Target, the antirestriction protein ArdA from Corynebacterium cystitidis: MTWELMAFDPAAVPCSTYEDVAEWKNRAMHDPSYRGEESERANNFYLDLSEKFPAFNPDEADEEELDAMIEASDEVLLYDDLFVDYVADADYVYGWFGYGLAEKVEAFAREKAKELGLAYFDVNECTITMPDGSVLKK

Starting binder, a nanobody numbered sequentially along its chain: QVQLVESGGGLVQPGGSLRLSCVASGFTLSGSIVNWFRQAPGKEREFVAGVFEVLDLTYYADSVKGRFTVSRDDAKNTVYLQMNSLKPEDTGVYYCKRLEGRNGEDLWGQGTQVTVSS

Here is the predicted structure of the unmutated complex.
Amino acid sequence: MTWELMAFDPAAVPCSTYEDVAEWKNRAMHDPSYRGEESERANNFYLDLSEKFPAFNPDEADEEELDAMIEASDEVLLYDDLFVDYVADADYVYGWFGYGLAEKVEAFAREKAKELGLAYFDVNECTITMPDGSVLKK
Amino acid sequence: QVQLVESGGGLVQPGGSLRLSCVASGFTLSGSIVNWFRQAPGKEREFVAGVFEVLDLTYYADSVKGRFTVSRDDAKNTVYLQMNSLKPEDTGVYYCKRLEGRNGEDLWGQGTQVTVSS
């Protein structure tokens, strides 16, 4: 199970209500014909976020090294806590994160989205924080 | 060019100390998992110690716990291995490695020789 977030460029997305964004998100992520408008802001968000939290799949990493890390954590970490993956498209970035990372990722990503003028979709709490600070709720 | 370069090895008496450095170039160590390995002649490489910066976690093989310490200097893009109370069994070539969890190939340094001999 992963903690998830999405950042998107509100200039390219119908975002008057939470439901507008949720419907757009479903099309953007599941419709193979979807084409978003290029957003330098979204790209910069991806670059900054992925530099701080590089994609990592524990199933593809060296098992001995992971075992040493987990043991040193005194059972605070599980393999799945280290997972990081992204989808970056023209107008949004979607991320999946192991729960061991979630608090640090959330703090960084919310601040970065605000700095870059992106909307931040908290998929777990069903809220969207717009660049002006207003919040759309389910 | 992406690389890791180790330095600081040498010849030392039993009970002595050495500090190894692993300098990254071409990428930022922040966010990376960096591990130290060693290899004695005729033996397999073995894990020694490592650091995961995102979680402020350092970890050690049982054979070196209490004697070795890993640390980082982000301003210098460097990971260190402080080795105290060295034993002849610690002799070997020490490598640093960035653990890759996605594209299949870890990044290894060239190694630095540590010899503990009376």
């Amino acid at each position: 199970m992963t903690w998830e977030l999405m950042a998107f460029d509100p200039a390219a997305v119908p975002c008057s209500t939470y439901e507008d964004v949720a419907e757009w998100k479903n099309r953007a992520m599941h419709d193979p014909s979807y084409r978003g408008e290029e957003s330098e802001r979204a790209n910069n968000f991806y670059l900054d976020l992925s530099e701080k939290f590089p994609a990592f799949n524990p199933d593809e990493a060296d098992e001995e090294e992971l075992d040493a890390m987990i043991e040193a954590s005194d059972e605070v970490l599980l393999y799945d806590d280290l997972f990081v993956d992204y989808v970056a498209d023209a107008d949004y970035v979607y991320g999946w994160f192991g729960y061991g990372l979630a608090e640090k990722v959330e703090a960084f990503a919310r601040e970065k989205a605000k700095e870059l003028g992106l909307a931040y979709f908290d998929v777990n709490e069903c809220t969207i924080t717009m660049p002006d600070g207003s919040v759309l709720k389910k | 060019q992406v690389q890791l370069v180790e330095s600081g090895g040498g010849l030392v008496q039993p009970g002595g100390s050495l500090r190894l450095s692993c300098v990254a170039s071409g990428f930022t160590l922040s966010g990376s998992i960096v591990n130290w390995f060693r290899q004695a002649p005729g033996k397999e490489r073995e894990f020694v110690a490592g650091v995961f910066e995102v979680l402020d976690l350092t970890y050690y093989a049982d054979s070196v716990k209490g004697r070795f310490t890993v640390s980082r200097d982000d301003a210098k893009n460097t990971v260190y291995l402080q080795m105290n109370s060295l034993k002849p069994e610690d002799t070997g070539v020490y490598y640093c490695k960035r653990l890759e969890g996605r594209n299949g190939e870890d990044l290894w340094g060239q190694g630095t020789q540590v010899t503990v001999s009376s």

The site combines hydrophobic target residues, including Phe53, Phe56, Met69, Leu77 and Leu101, with charged neighbours. The binder's CDR2 loop covers much of the hydrophobic surface, while its Asn35 and Lys97 meet the target's Glu65. All structures and binding effects here are computed, and would need experiments to confirm them.

## Trial 1: Asp56 and Arg102

Is D56F with R102G an upgrade? No, a predicted downgrade, so the start remains the reference. Binder Asp56 originally grazes target Lys104, and Arg102 rests on target Ala55. The variant has no reliable pose, leaving the cause unclear.

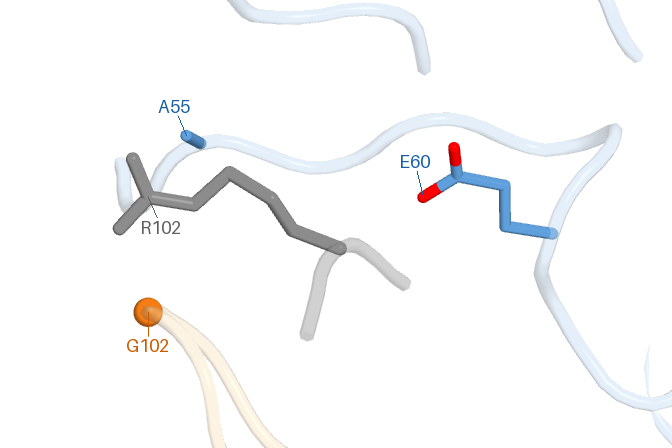
R102G overlaid on the earlier pose, with the old side chain gray, the new orange, and target Ala55 and Glu60 blue. Only one of the repeated predictions is pictured each time, with dashes for its possible hydrogen bonds; the text follows the consensus of the predictions, so the two can differ.

## Trial 2: Val54 and Glu105

Should you prioritize V54I with E105P? Yes, predicted binding rises sharply, and this becomes the reference. The larger Ile54 keeps target Phe53 and reaches Leu101, giving up packing and a backbone hydrogen bond with Lys104. Binder Phe52 gains target Leu77, and binder Leu57 gains target Val76. Position 105 makes no steady contact either way, though proline may stiffen CDR3. Neither swap can take sole credit.

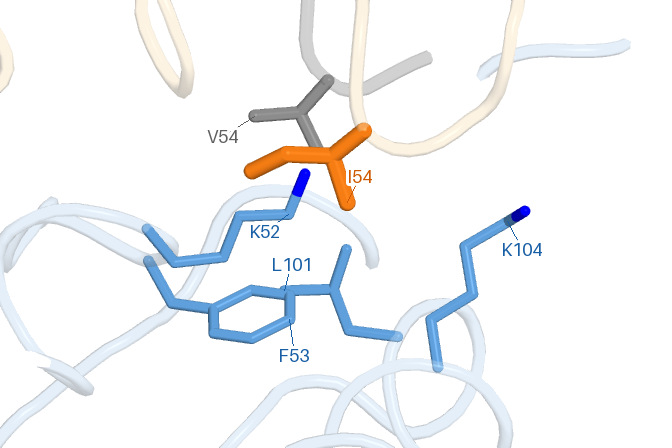
V54I beside target Phe53, Leu101 and Lys104.

## Trial 3: Ser30 and Leu57

Do S30R and L57T strengthen binding? No, modelled binding gets much weaker. Arg30 presses on target Glu51, which serine only brushes. Thr57 loses leucine's hold on target Val76 and Leu77, and the pose shifts. Threonine may be too short and polar for that patch.

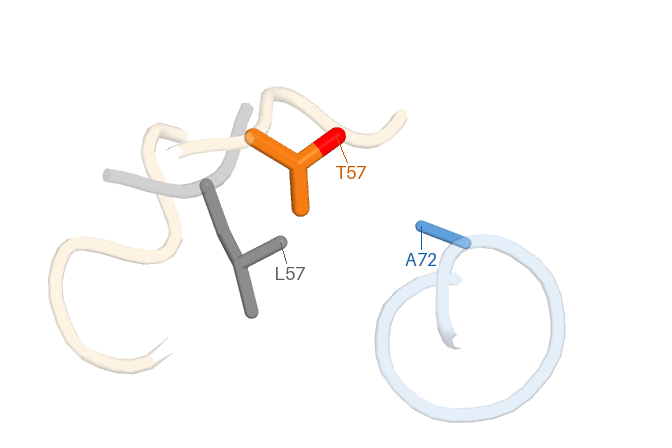
L57T near target Ala72, with the old binder overlaid on the new pose.

## Trial 4: Phe52, Leu99 and Gly101

How would you categorise F52L, L99R and G101L together? Strongly affinity-reducing in the prediction, with no dependable pose. In the reference, Phe52 covers target Leu77, Leu82 and Leu101; Leu99 meets target Phe56, Glu65 and Met69; and Gly101 shares a backbone hydrogen bond with target Asn57. Lost aromatic surface, buried charge or a constrained loop could each contribute.

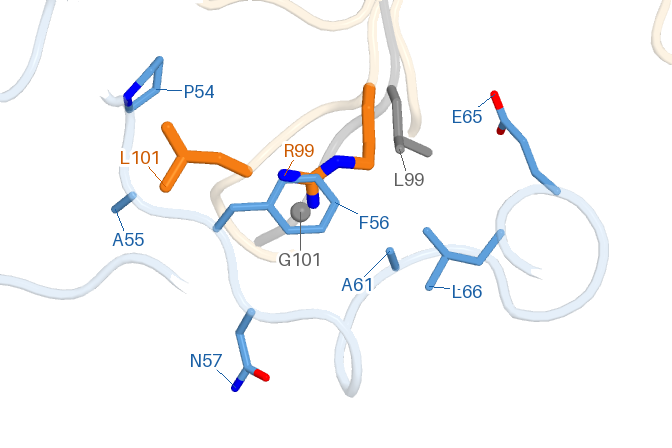
L99R and G101L on the earlier pose, near target Phe56, Asn57 and Glu65.

## Trial 5: Leu57 and Leu99

Is the L57I, L99N variant a poorer binder than the reference? Yes, it is expected to be poorer. As the binder shifts, position 57 moves from target Val76 and Leu77 to Met69, Ala72 and Ser73. Asn99 only skims target Phe56 and Glu65, suggesting that a polar amide replaces leucine's packing poorly.

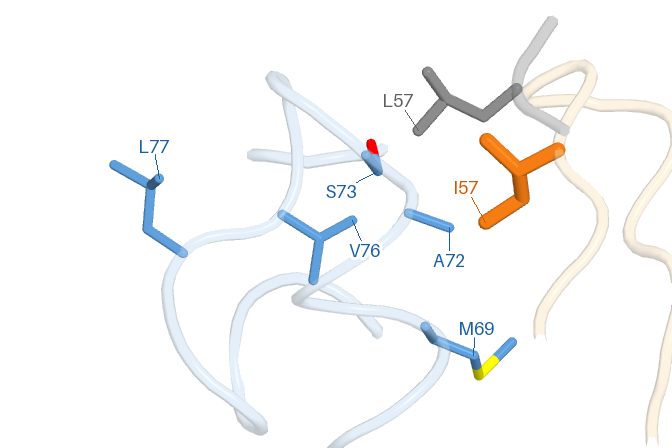
L57I among target Met69, Ala72, Ser73, Val76 and Leu77.

## Trial 6: Ile54 and Glu100

Would the binder bind better or worse after I54Y and E100M? Far worse, by prediction. Tyr54 keeps target Phe53 and Leu101 and adds Lys52, while position 100 stays peripheral. However, binder Glu53 loses its salt bridge to target Lys52, and binder Gly101 its bond to target Asn57. These losses may outweigh the extra packing.

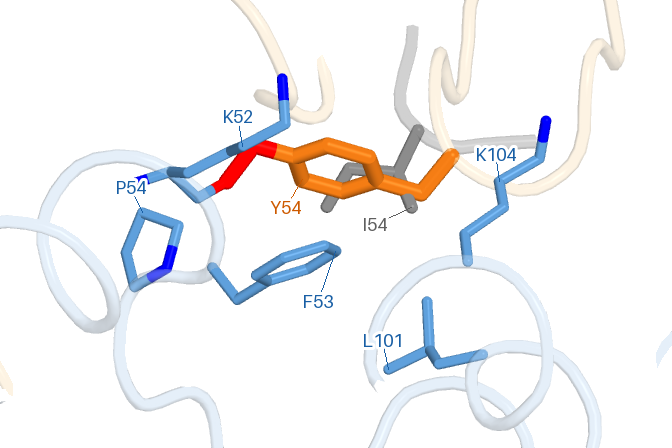
I54Y beside target Lys52, Phe53 and Leu101.

## Trial 7: Lys97 and Gly101

Is K97H with G101L an upgrade? No, a large predicted downgrade. Histidine, shorter and mostly neutral, loses Lys97's salt bridge to target Glu65. Leu101 lies against target Ser50 in a shifted pose, without glycine's bond to target Asn57. Either polar link may help position the binder.

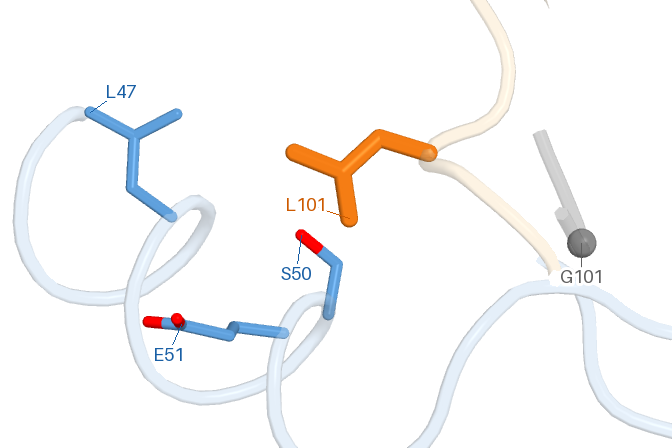
G101L near target Leu47, Ser50 and Glu51, with the old binder on the new pose.

## Trial 8: Ser30, Asn35 and Leu55

Should S30Y, N35D and L55N together get priority? No, computed binding falls steeply, and no convincing pose emerges. In the reference, Ser30 is peripheral, Asn35 hydrogen-bonds to target Glu65, and Leu55 touches target Leu101. Asp35 may repel that glutamate, while Asn55 offers less hydrophobic surface.

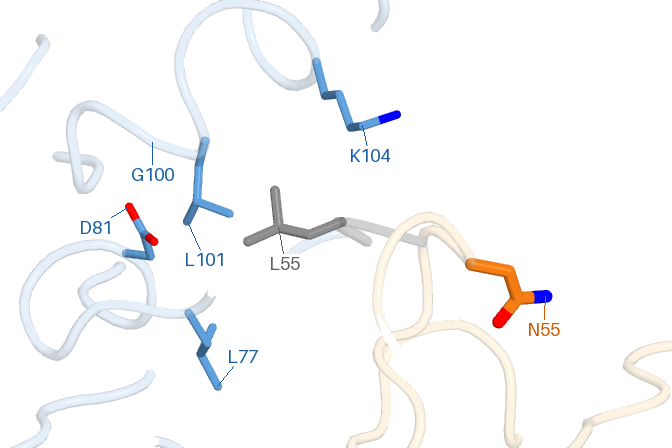
L55N on the earlier pose, near target Leu77, Leu101 and Lys104.

## Trial 9: Ile54 and Leu57

Do I54F and L57I strengthen binding? No, predicted binding weakens greatly. Phe54 keeps target Phe53 but trades Leu101 for Lys52, Lys104 and Phe108. Ile57 again leaves target Val76 and Leu77 as the pose moves. Ring bulk or isoleucine's different branching could be displacing the binder.

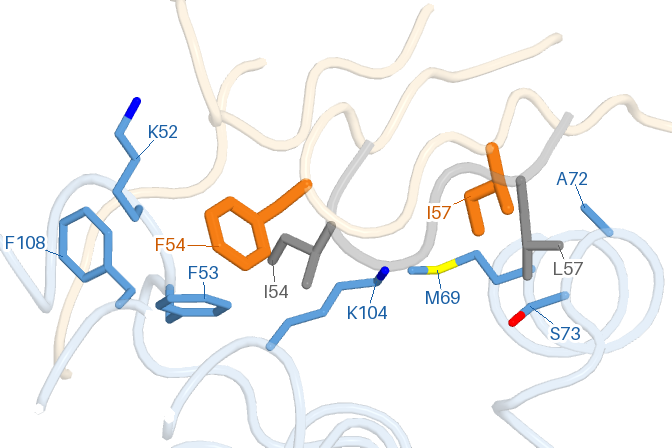
I54F and L57I with target Phe53, Met69, Ala72 and Phe108.

## Trial 10: Gly31, Leu99 and Asn103

Which category fits G31S, L99F and N103I? Strongly affinity-reducing, as modelled. Ser31 sits more firmly on target Lys52, and position 103 remains marginal. Phe99 keeps target Phe56 and adds Ala55 but loses Glu65 and Met69. The binder shifts, perhaps because the ring fits leucine's space badly.

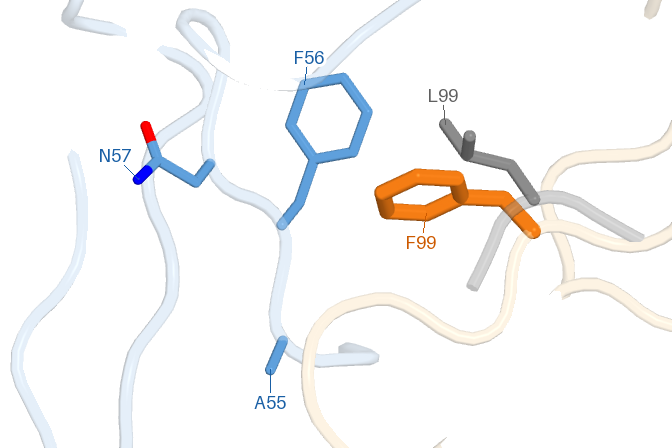
L99F near target Ala55, Phe56 and Asn57, with the old binder on the new pose.

## Trial 11: Tyr59 and Leu99

Do Y59F and L99I make a poorer binder? Yes, a far poorer one is predicted, with no trustworthy pose. The reference's Tyr59 lies along target Met69, Ala72 and Ser73, and its Leu99 shares that methionine. Although both swaps are conservative, the lost hydroxyl or the moved branch apparently matters.

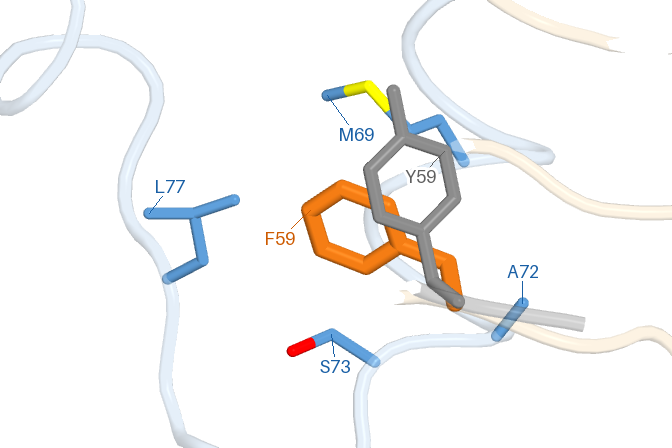
Y59F beside target Met69, Ala72 and Ser73.

## Trial 12: Ile33, Asn35 and Phe52

Is binding better or worse after I33V, N35Y and F52V? Much worse in the computation, which cannot place the binder reliably. The valines shrink side chains that cover target Met69 (Ile33) and the target's leucine cluster (Phe52). Tyr35 may crowd target Glu65, asparagine's hydrogen-bond partner.

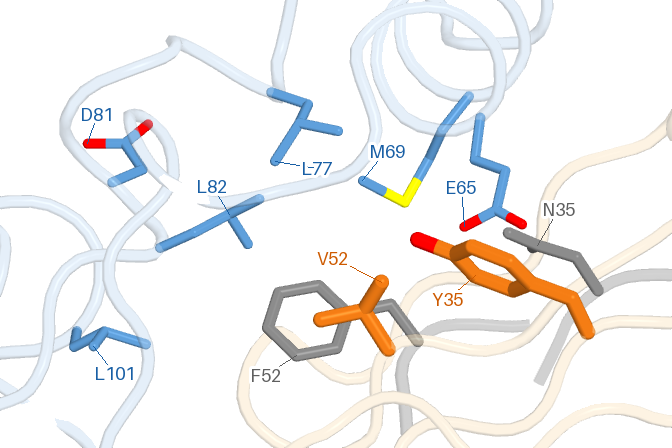
F52V and N35Y with target Glu65, Leu77, Leu82 and Leu101.

## Trial 13: Ser30, Ile54 and Leu55

Are S30G, I54V and L55I an upgrade? Yes, a predicted upgrade, and the new reference. Val54 keeps only target Phe53, Ile55 loosens leucine's contact with target Leu101, and binder Glu53 loses its salt bridge. Gly30 itself hardly touches the target, but binder Thr28 now rests on target Glu51, whose backbone bonds to binder Gly31. Binder Asn103 also gains a backbone hydrogen bond with target Glu60. Glycine may let CDR1 settle closer, though no variant isolates it.

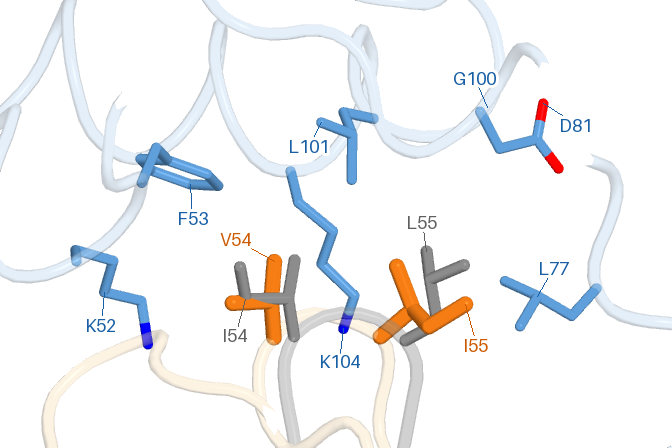
I54V and L55I among target Phe53, Leu77, Leu101 and Lys104.

## Trial 14: Gly31, Asn35 and Glu100

Should you prioritize G31F, N35G and E100D? No, expected binding drops sharply. Phe31 meets target Lys52 but loses the backbone bond to Glu51. Gly35 gives up the hydrogen bond to target Glu65, and position 100 stays peripheral. Losing both bonds may explain why the pose shifts.

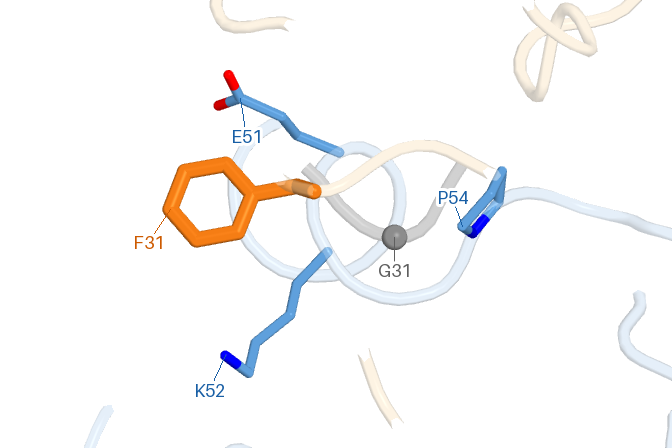
G31F beside target Glu51, Lys52 and Pro54.

## Trial 15: Phe52, Tyr59 and Arg102

Do F52H, Y59E and R102Y strengthen binding? No, modelled binding is far weaker, with no credible pose. Binder Arg102 only grazes target Glu60, so suspicion falls on the other swaps. They replace rings lying on the target's leucine cluster and Met69 helix with more polar groups, one of them negative on an already acidic target.

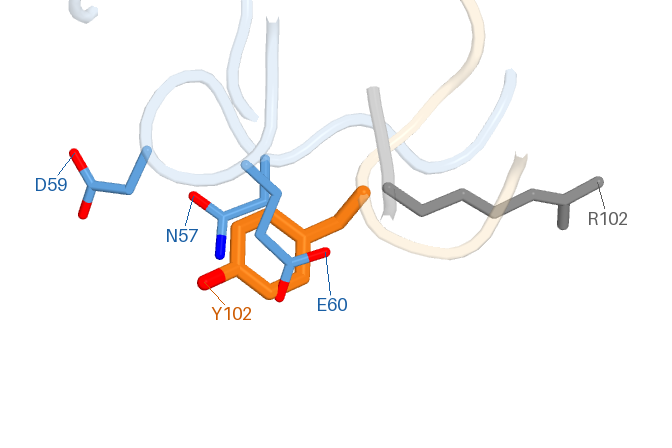
R102Y on the earlier pose, near target Asn57, Asp59 and Glu60.

## What the predictions favor

The best design comes from trial 13 and is predicted to bind far better than the start. It carries S30G, L55I and E105P, with position 54 back to valine.

Final binder: QVQLVESGGGLVQPGGSLRLSCVASGFTLGGSIVNWFRQAPGKEREFVAGVFEVIDLTYYADSVKGRFTVSRDDAKNTVYLQMNSLKPEDTGVYYCKRLEGRNGPDLWGQGTQVTVSS

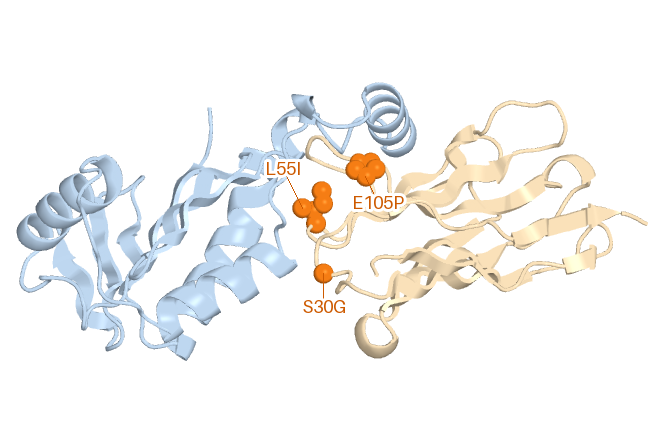
The final complex, with the target pale blue, the binder pale orange, and side chains that differ from the start as orange spheres.

The predictions favor closely fitted hydrophobic side chains: binder Phe52 on target Leu77, Leu82 and Leu101; binder Leu57 on target Val76 and Leu77; and binder Ile33, Phe47, Tyr59 and Leu99 around target Met69. At binder position 54, valine or isoleucine suits target Phe53.

They also favor binder Asn35 and Lys97 as hydrogen-bond donor and positive charge for target Glu65, and glycines at binder positions 31 and 101 for backbone bonds to target Glu51 and Asn57.

In the binder, they argue against rings at 54, replacing leucine at 57 or 99, smaller or polar residues at 52, acids at 35 or 59, and side chains on those two glycines. Every trial combines swaps, so each single-position preference remains an inference.